Designing a nanobody against a Hymenobacter cupin domain-containing protein

The target, a cupin domain-containing protein from Hymenobacter, is represented by this sequence: MDATFLVKVSEKDTEGRCVIFDTLRPEKVGPALHKHDNCDEWFQVLEGEFKFQAGEEIMRLKVGDTLLVPRGTAHAFVKTSEGAGRLIVMHQPAARMEEYFRTASKLKDQSVEGRRALAASYGTQFVGPALKPD

The starting binder is a nanobody of 116 residues: EVQLQASGGGLVQAGGSLRLSCAASRSLLINPPMGWYRQAPGKQRELVASITFNGNTKYPDSVKGRFAISRDNAENTVYLQMNSLKPEDTAVYYCNTRLSPREQFWGQGTQVTVSS

Predicted structure:
């Protein structure tokens, strides 16, 4: 149940200074609440509507809206609209997030423990449940 | 840029089988949806199999039960198994990834010829 990512700006292009993804989100699911200890994360909604949590704040973003999630801030998101959903996502610094997503897409151990161990090795900690779309 | 390489075509007698492969570049796409299309001379390109990022497959009635699409994420390769081939399956076969109505990428085609 992984999302699709198109690498718009590779971490190799920027010598690790940032990475930018275009991510396809066709379903009303998203990642569990998590934080990145080693990078800030920026979002822009390209298609659809999304519910976001950042810290304790819940917000709803429409096409064109943006959100910066500073490192260490717990966050999650979920598509709330019907049909296709799409986000632009940037990490600054890249913090090997491109490598993380490629490795995760190939991971044979899809247990919660296996996925969480991989994420932790890349500086991502899961700290709560996924958002429900309502 | 996205690069797709389709291979495995050839000449086969009716009733035979072929397996096509499509390798996708790893530099630009992570876990993409994939599809196989075919185009016979004088015809429009048509979908013959698709697989989503979560593994769901679709087939048109003309090939359902005879063709099977599969994915090997470790090899970043998508396959099309074609069984019980008929002369009307003769076409150039293409693989594709489609991110949106306006954003899709095609591989070079591979010729499949089914003789009677």
């Amino acid at each position: 149940m992984d999302a699709t990512f198109l690498v718009k700006v590779s971490e190799k292009d920027t010598e690790g200074r940032c990475v930018i993804f275009d991510t396809l989100r066709p379903e009303k699911v998203g990642p569990a609440l998590h934080k990145h200890d080693n990078c800030d994360e920026w979002f822009q909604v390209l298609e659809g509507e999304f519910k976001f949590q950042a810290g304790e704040e819940i917000m709803r973003l429409k096409v064109g809206d943006t959100l910066l999630v500073p490192r260490g801030t717990a966050h999650a998101f979920v598509k709330t609209s019907e049909g296709a959903g799409r986000l632009i996502v940037m990490h600054q610094p890249a913090a090997r997030m491109e490598e993380y997503f490629r490795t995760a897409s190939k991971l044979k151990d899809q247990s919660v423990e296996g996925r969480r161990a991989l994420a932790a090795s890349y500086g991502t900690q899961f700290v709560g449940p996924a958002l429900k779309p309502d | 840029e996205v690069q797709l390489q389709a291979s495995g075509g050839g000449l086969v007698q009716a009733g035979g089988s072929l397996r096509l492969s499509c390798a996708a570049s790893r530099s630009l796409l992570i876990n993409p949806p994939m599809g196989w299309y075919r185009q016979a001379p004088g015809k429009q390109r048509e979908l013959v199999a698709s697989i989503t990022f979560n593994g769901n497959t679709k087939y048109p009635d003309s090939v359902k039960g005879r063709f099977a699409i599969s994915r090997d994420n470790a090899e970043n390769t998508v396959y099309l198994q074609m069984n019980s081939l008929k002369p009307e399956d003769t076409a150039v076969y293409y693989c594709n990834t489609r991110l949106s109505p306006r954003e899709q990428f095609w591989g070079q085609g591979t010729q499949v010829t089914v003789s009677s």

The site takes in the target's N-terminal residues 1 to 8, strand residues 21 to 24, Glu47, Arg86 and a helical stretch from Phe101 to Lys106. Numbering runs sequentially along each chain rather than by an antibody scheme. All structures and outcomes here are computed, not measured. Each mutant is built on the running best, at first the starting nanobody, which has no reliable modelled position on the target.

Would Pro32Arg, in the binder's CDR1 loop, strengthen its grip on the target? No, the predicted grip weakens. A rigid ring gives way to a long, charged side chain, but neither version docks convincingly, so contacts cannot explain the loss.

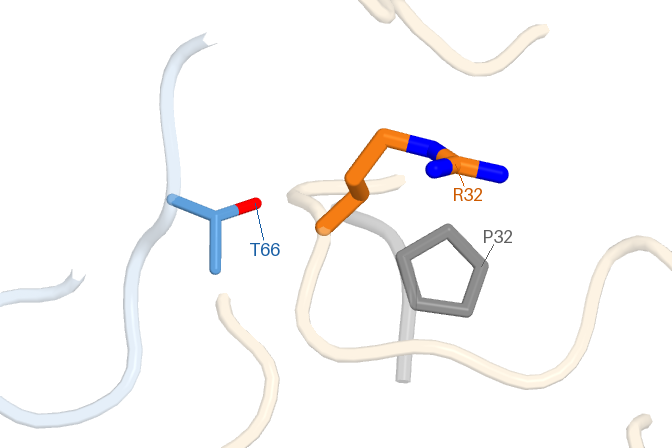
Pro32Arg is overlaid near target Thr66, with the old side chain gray, the new one orange and target residues blue. Dashes in these pictures mark polar contacts in a single prediction; some don't hold up in repeat predictions, and the text doesn't count them.

Is Asn31Val+Pro32Ile+Ser100Glu a better binder, a worse one or equivalent? It is predicted to be worse. CDR1 gains two branched hydrophobic residues and CDR3 a negative charge. Placement stays uncertain, and no single mutation can be blamed.

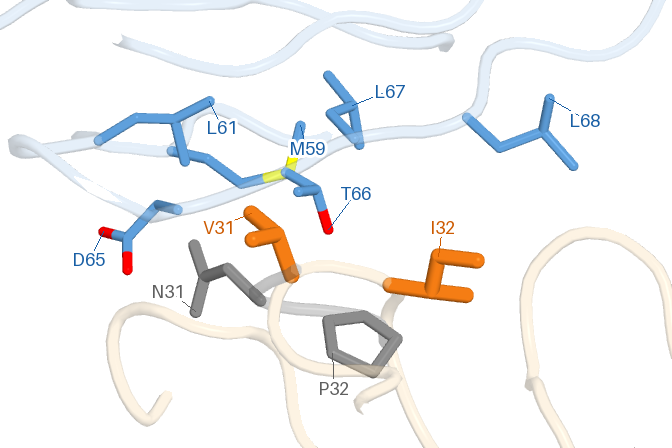
Asn31Val and Pro32Ile are overlaid beside target Met59, Leu61 and Asp65 to Leu68.

Does Leu28Val+Leu29Asp+Leu99Trp reduce affinity for the target? Yes, computed affinity falls. One CDR1 leucine shrinks, another becomes acidic, and a CDR3 leucine becomes a bulky aromatic, with no dependable interface to show which matters.

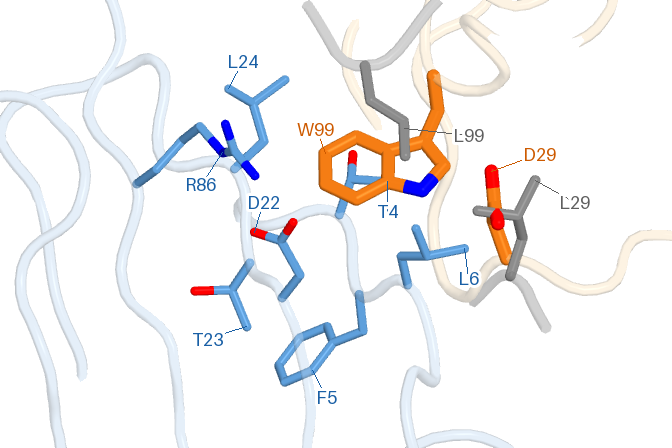
Leu99Trp and Leu29Asp appear with target Thr4 to Leu6, Asp22 to Leu24 and Arg86.

Would Pro33Gly tighten the binder's hold? No, the modelled hold loosens. Glycine may make CDR1 too flexible, though without a trustworthy pose this is only a guess.

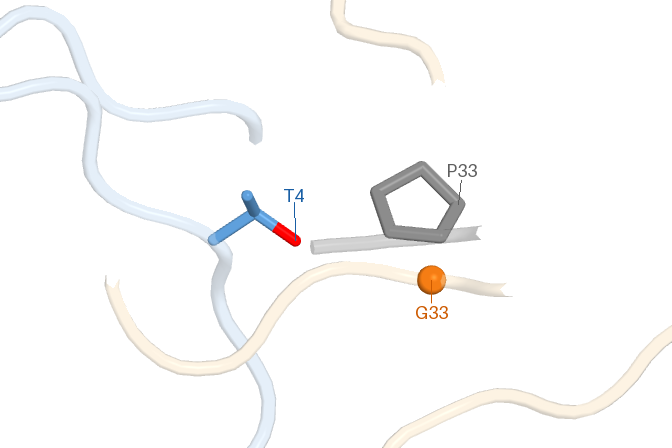
Pro33Gly is shown near target Thr4.

How does Phe53Trp+Leu99Asn+Pro101Arg compare: better, worse or equivalent? It is a better predicted binder and becomes the running best, now with a well-defined pose. In CDR2, Trp53 lays its broad ring against target Asp2, Ala3 and Pro26. In CDR3, Asn99 makes no lasting contact, while Arg101 rests against target Arg86 and sits near the similarly positive Lys8. The tryptophan's larger surface may help, but the three mutations cannot be credited separately.

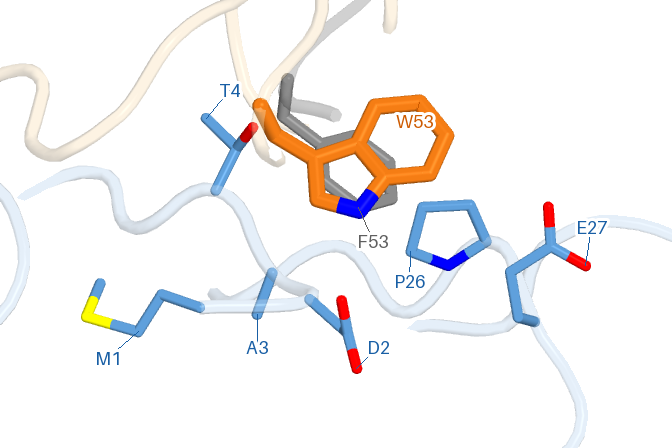
Phe53Trp appears among target Met1 to Thr4, Pro26 and Glu27.

Does Ser27Thr lower affinity? Yes, predicted affinity drops sharply. Ser27 in CDR1 hydrogen-bonds through its backbone to target Arg102. Threonine could in principle keep that bond, yet the pose becomes uncertain, perhaps because the extra methyl group alters the loop's shape.

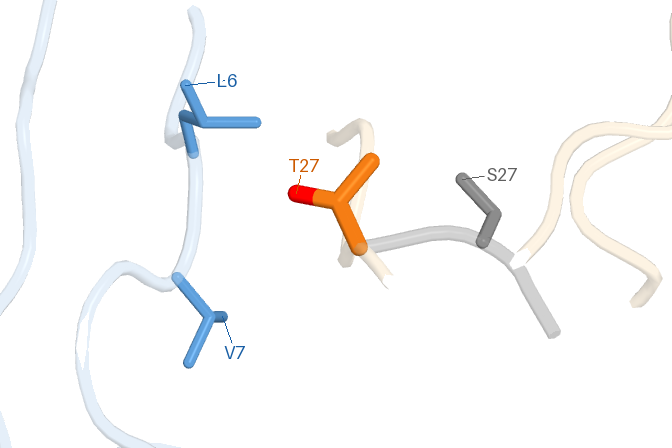
Ser27Thr is drawn with target Leu6 and Val7.

Would Leu29Ala+Pro32Val+Ser100Thr strengthen the grip? No, the computed grip is far weaker, and the binder loses its clear placement. In the running best, Leu29 lies against target Leu6, Pro32 grazes Thr4, and Ser100 hydrogen-bonds to Asp22 while nestling against Thr23 and Leu24. Trimming the leucine or crowding the serine's niche could each be costly.

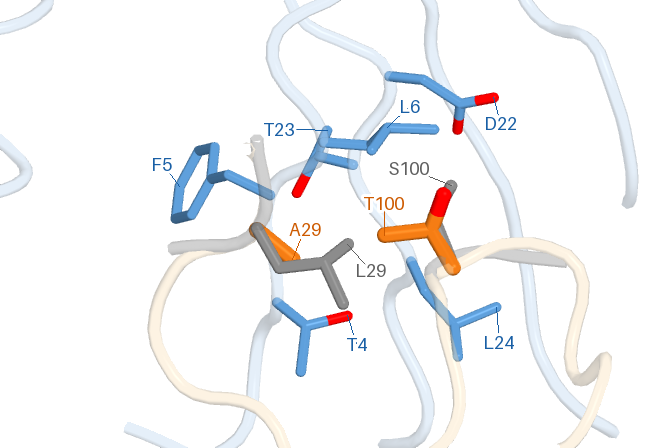
Ser100Thr and Leu29Ala are shown with target Thr4 to Leu6 and Asp22 to Leu24.

Is Ile30Tyr better, worse or much the same? It is predicted to be far worse. Binder Ile30 pairs its backbone with target Phe5 and fits its side chain among target Phe5, Val7, Phe101 and Arg102. With tyrosine there is no reliable pose, suggesting that this largely hydrophobic patch does not suit a big ring with a polar tip.

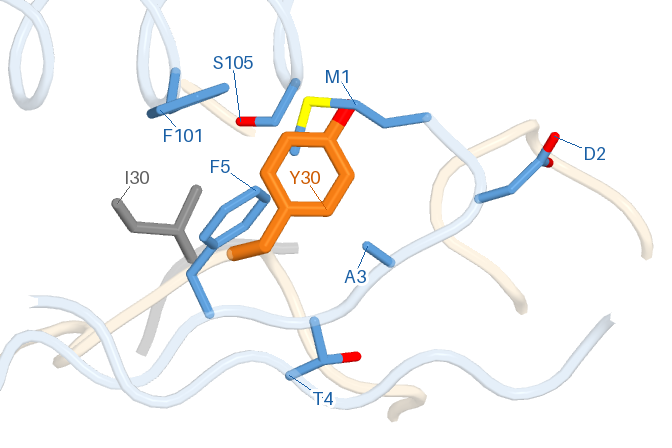
Ile30Tyr is laid onto the earlier pose near target Met1 to Phe5, Phe101 and Ser105.

Does Leu28Ile cost the binder affinity? Yes, modelled affinity declines. Leu28 forms a backbone-to-backbone hydrogen bond with target Val7 and also leans on it. Isoleucine is the same size but leaves the docking unsettled, so its branching next to the backbone may be the problem.

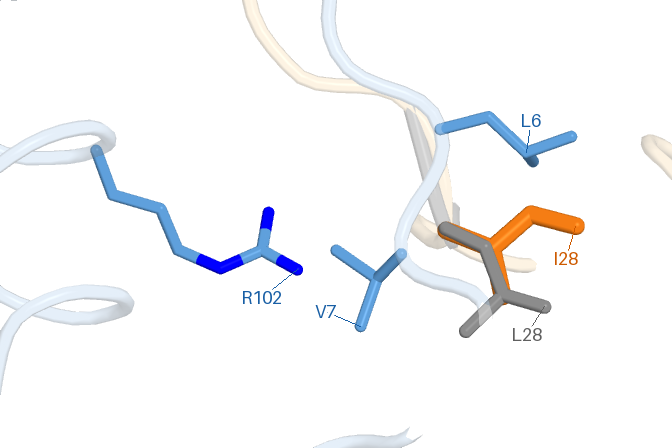
Leu28Ile appears beside target Leu6, Val7 and Arg102.

Would Asn31Val firm up binding? No, predicted binding weakens greatly, and the pose is no longer dependable. The Asn31 side chain hydrogen-bonds to the backbone of target Met1 and Ala3 and touches Met1 and Ser105, while its backbone bonds to Thr4. Valine's side chain cannot form hydrogen bonds, which probably contributes.

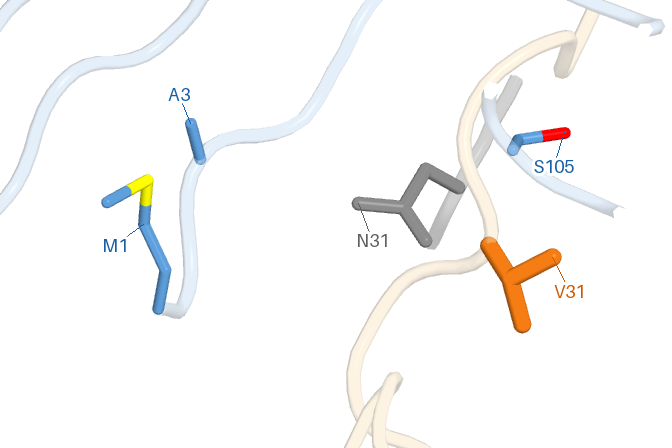
Asn31Val is drawn with target Met1, Ala3 and Ser105.

Does Ser27Asn+Ile30Met+Pro32Tyr make a better, worse or equivalent binder? The prediction is a far worse one. These CDR1 positions supply the backbone bond to target Arg102, the hydrophobic fit around Phe5 and a light touch on Thr4. The mutant cannot be placed with confidence, and its three effects cannot be separated.

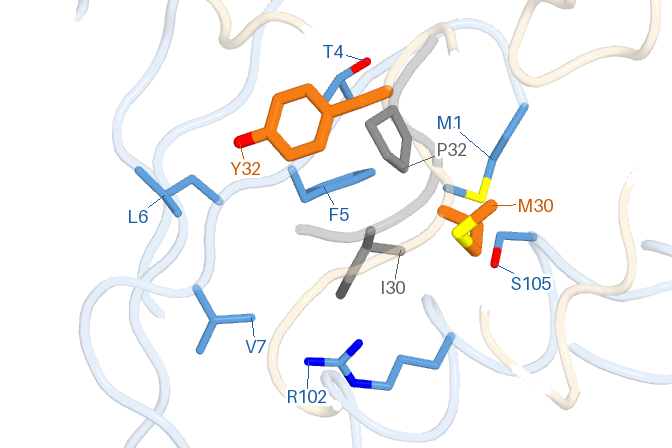
Ile30Met and Pro32Tyr are laid onto the earlier pose near target Thr4 to Val7, Arg102 and Ser105.

Does Asn54Tyr reduce affinity? Yes, expected affinity goes down. Asn54 in CDR2 only brushes target Met1 and Asp2, so its contacts hardly explain why the pose becomes doubtful. There may be too little room for a ring.

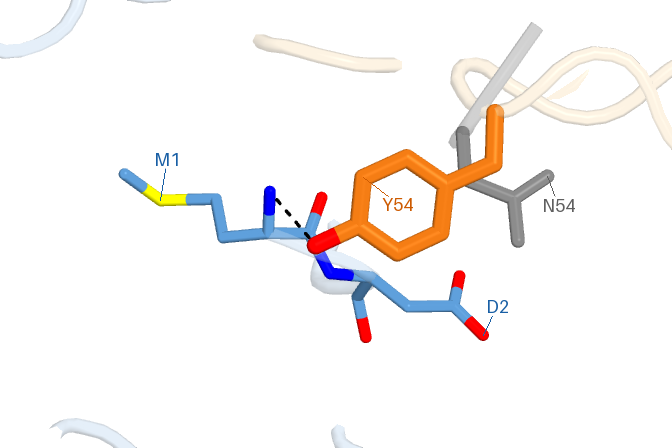
Asn54Tyr is shown beside target Met1 and Asp2.

Would Pro32Ala strengthen the binder's grip? Yes, the predicted grip is far stronger, and this mutant becomes the running best. Alanine, like proline, only skims target Thr4, but other contacts shift. Binder Asn31 gives up its contacts with target Met1 and Ala3 and hydrogen-bonds to Ser105, while Trp53 gains bonds to both the side chain and backbone of that serine. Removing proline's constraint plausibly lets the loops settle against the helix. Small size may matter too, since the mutants with larger residues here fare worse, although most carry other mutations.

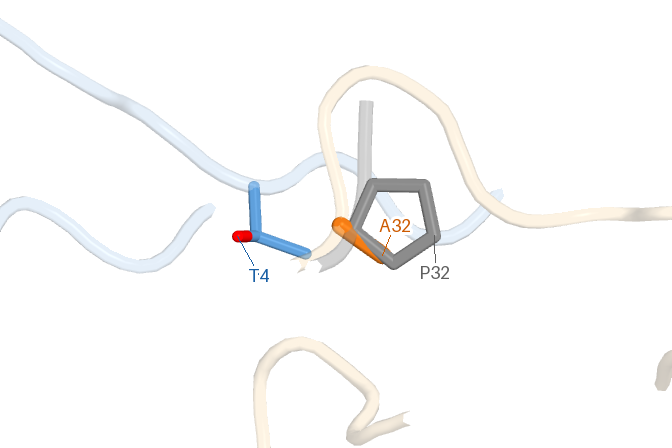
Pro32Ala appears next to target Thr4.

Is Leu28Gln better, worse or equivalent? It is a better binder by prediction and is carried forward. Gln28 keeps the backbone bond to target Val7 but loses leucine's packing there. Elsewhere, the backbone of binder Trp53 gains a hydrogen bond to target Asp2 as the Asn54 side chain loses one. Backbone pairing seems to matter more than packing at position 28, though the contacts do not clearly explain the gain.

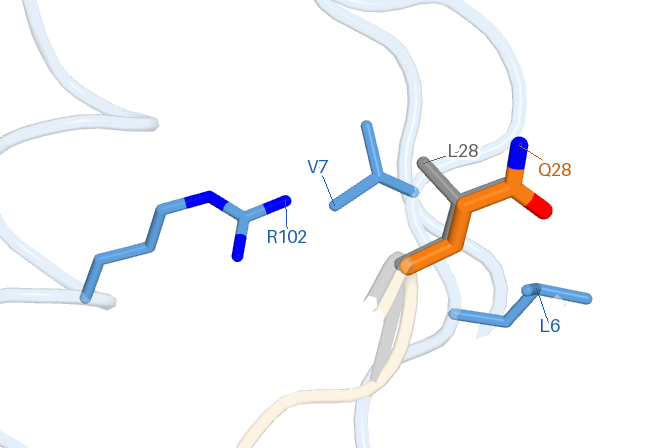
Leu28Gln is drawn with target Leu6, Val7 and Arg102.

Does Ile30Thr lower affinity? Yes, computed affinity falls steeply, and no clear pose remains. Threonine keeps isoleucine's branching but is smaller and polar, so it probably fills the space by target Phe5, Phe101 and Arg102 poorly. Taken with tyrosine, this suggests that both shape and hydrophobicity count here.

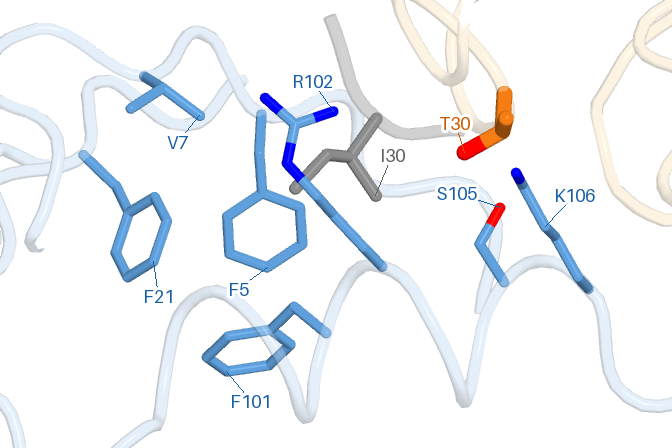
Ile30Thr is laid onto the earlier pose among target Phe5, Val7, Phe21, Phe101 and Arg102.

Would Asn31Thr improve the hold on the target? No, the modelled hold weakens, although the pose stays well defined. Thr31 bonds to the backbone of target Ala3 and Phe5, replacing asparagine's bonds to Thr4 and Ser105. Binder Ile30 gains contact with target Phe21, and Asn54 gains bonds to Met1 and Asp2. However, binder Trp53 loses a bond to Ser105 and its contact with Gln110, and binder Glu1 leaves Leu6. The links around Ser105 may be worth more than those gained.

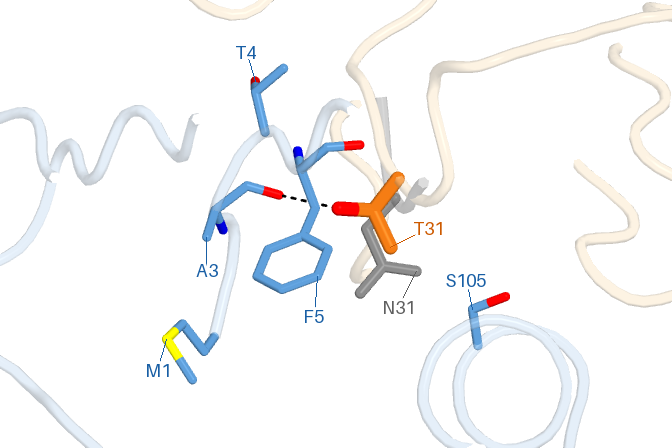
Asn31Thr is shown with target Met1, Ala3 to Phe5 and Ser105.

The best design overall carries Leu28Gln+Pro32Ala+Phe53Trp+Leu99Asn+Pro101Arg, has a confidently modelled interface and is predicted to bind far better than the start. Its sequence is: EVQLQASGGGLVQAGGSLRLSCAASRSQLINAPMGWYRQAPGKQRELVASITWNGNTKYPDSVKGRFAISRDNAENTVYLQMNSLKPEDTAVYYCNTRNSRREQFWGQGTQVTVSS

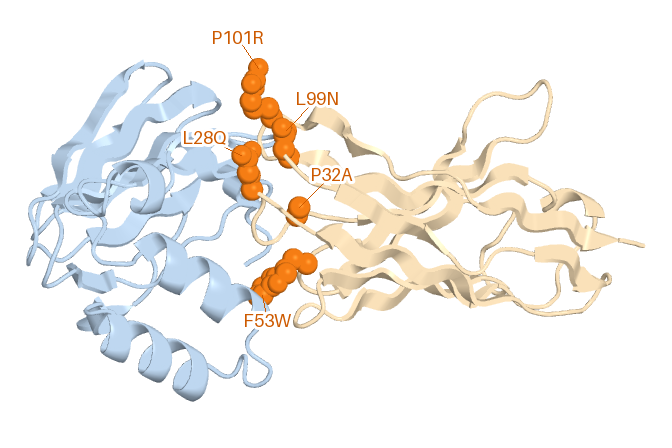
The whole complex shows the target in pale blue and the binder in pale orange, with side chains that differ from the start as orange spheres.

Against this target, the predictions favor a CDR1 whose backbone pairs with target Val7 and Phe5 through binder positions 28 and 30. They prefer serine at 27, glutamine at 28, a hydrophobic isoleucine at 30, asparagine at 31 to reach target Ser105, and a small alanine at 32. Binder Leu29 covers target Leu6, Trp53 spans Met1, Ser105 and Gln110, and a small, polar Ser100 bonds to Asp22, though none of these three is tested alone. Binder Thr52 and Asn54 hold target Asp2, and the binder's own Arg102, never mutated, forms a salt bridge with target Glu47. Binder Arg101 sits near like charges, so its value is uncertain.

The predictions disfavor branching next to the backbone at binder positions 27, 28 and 31, a bulky aromatic or small polar residue at 30, proline or large side chains at 32, glycine at 33 and tyrosine at 54.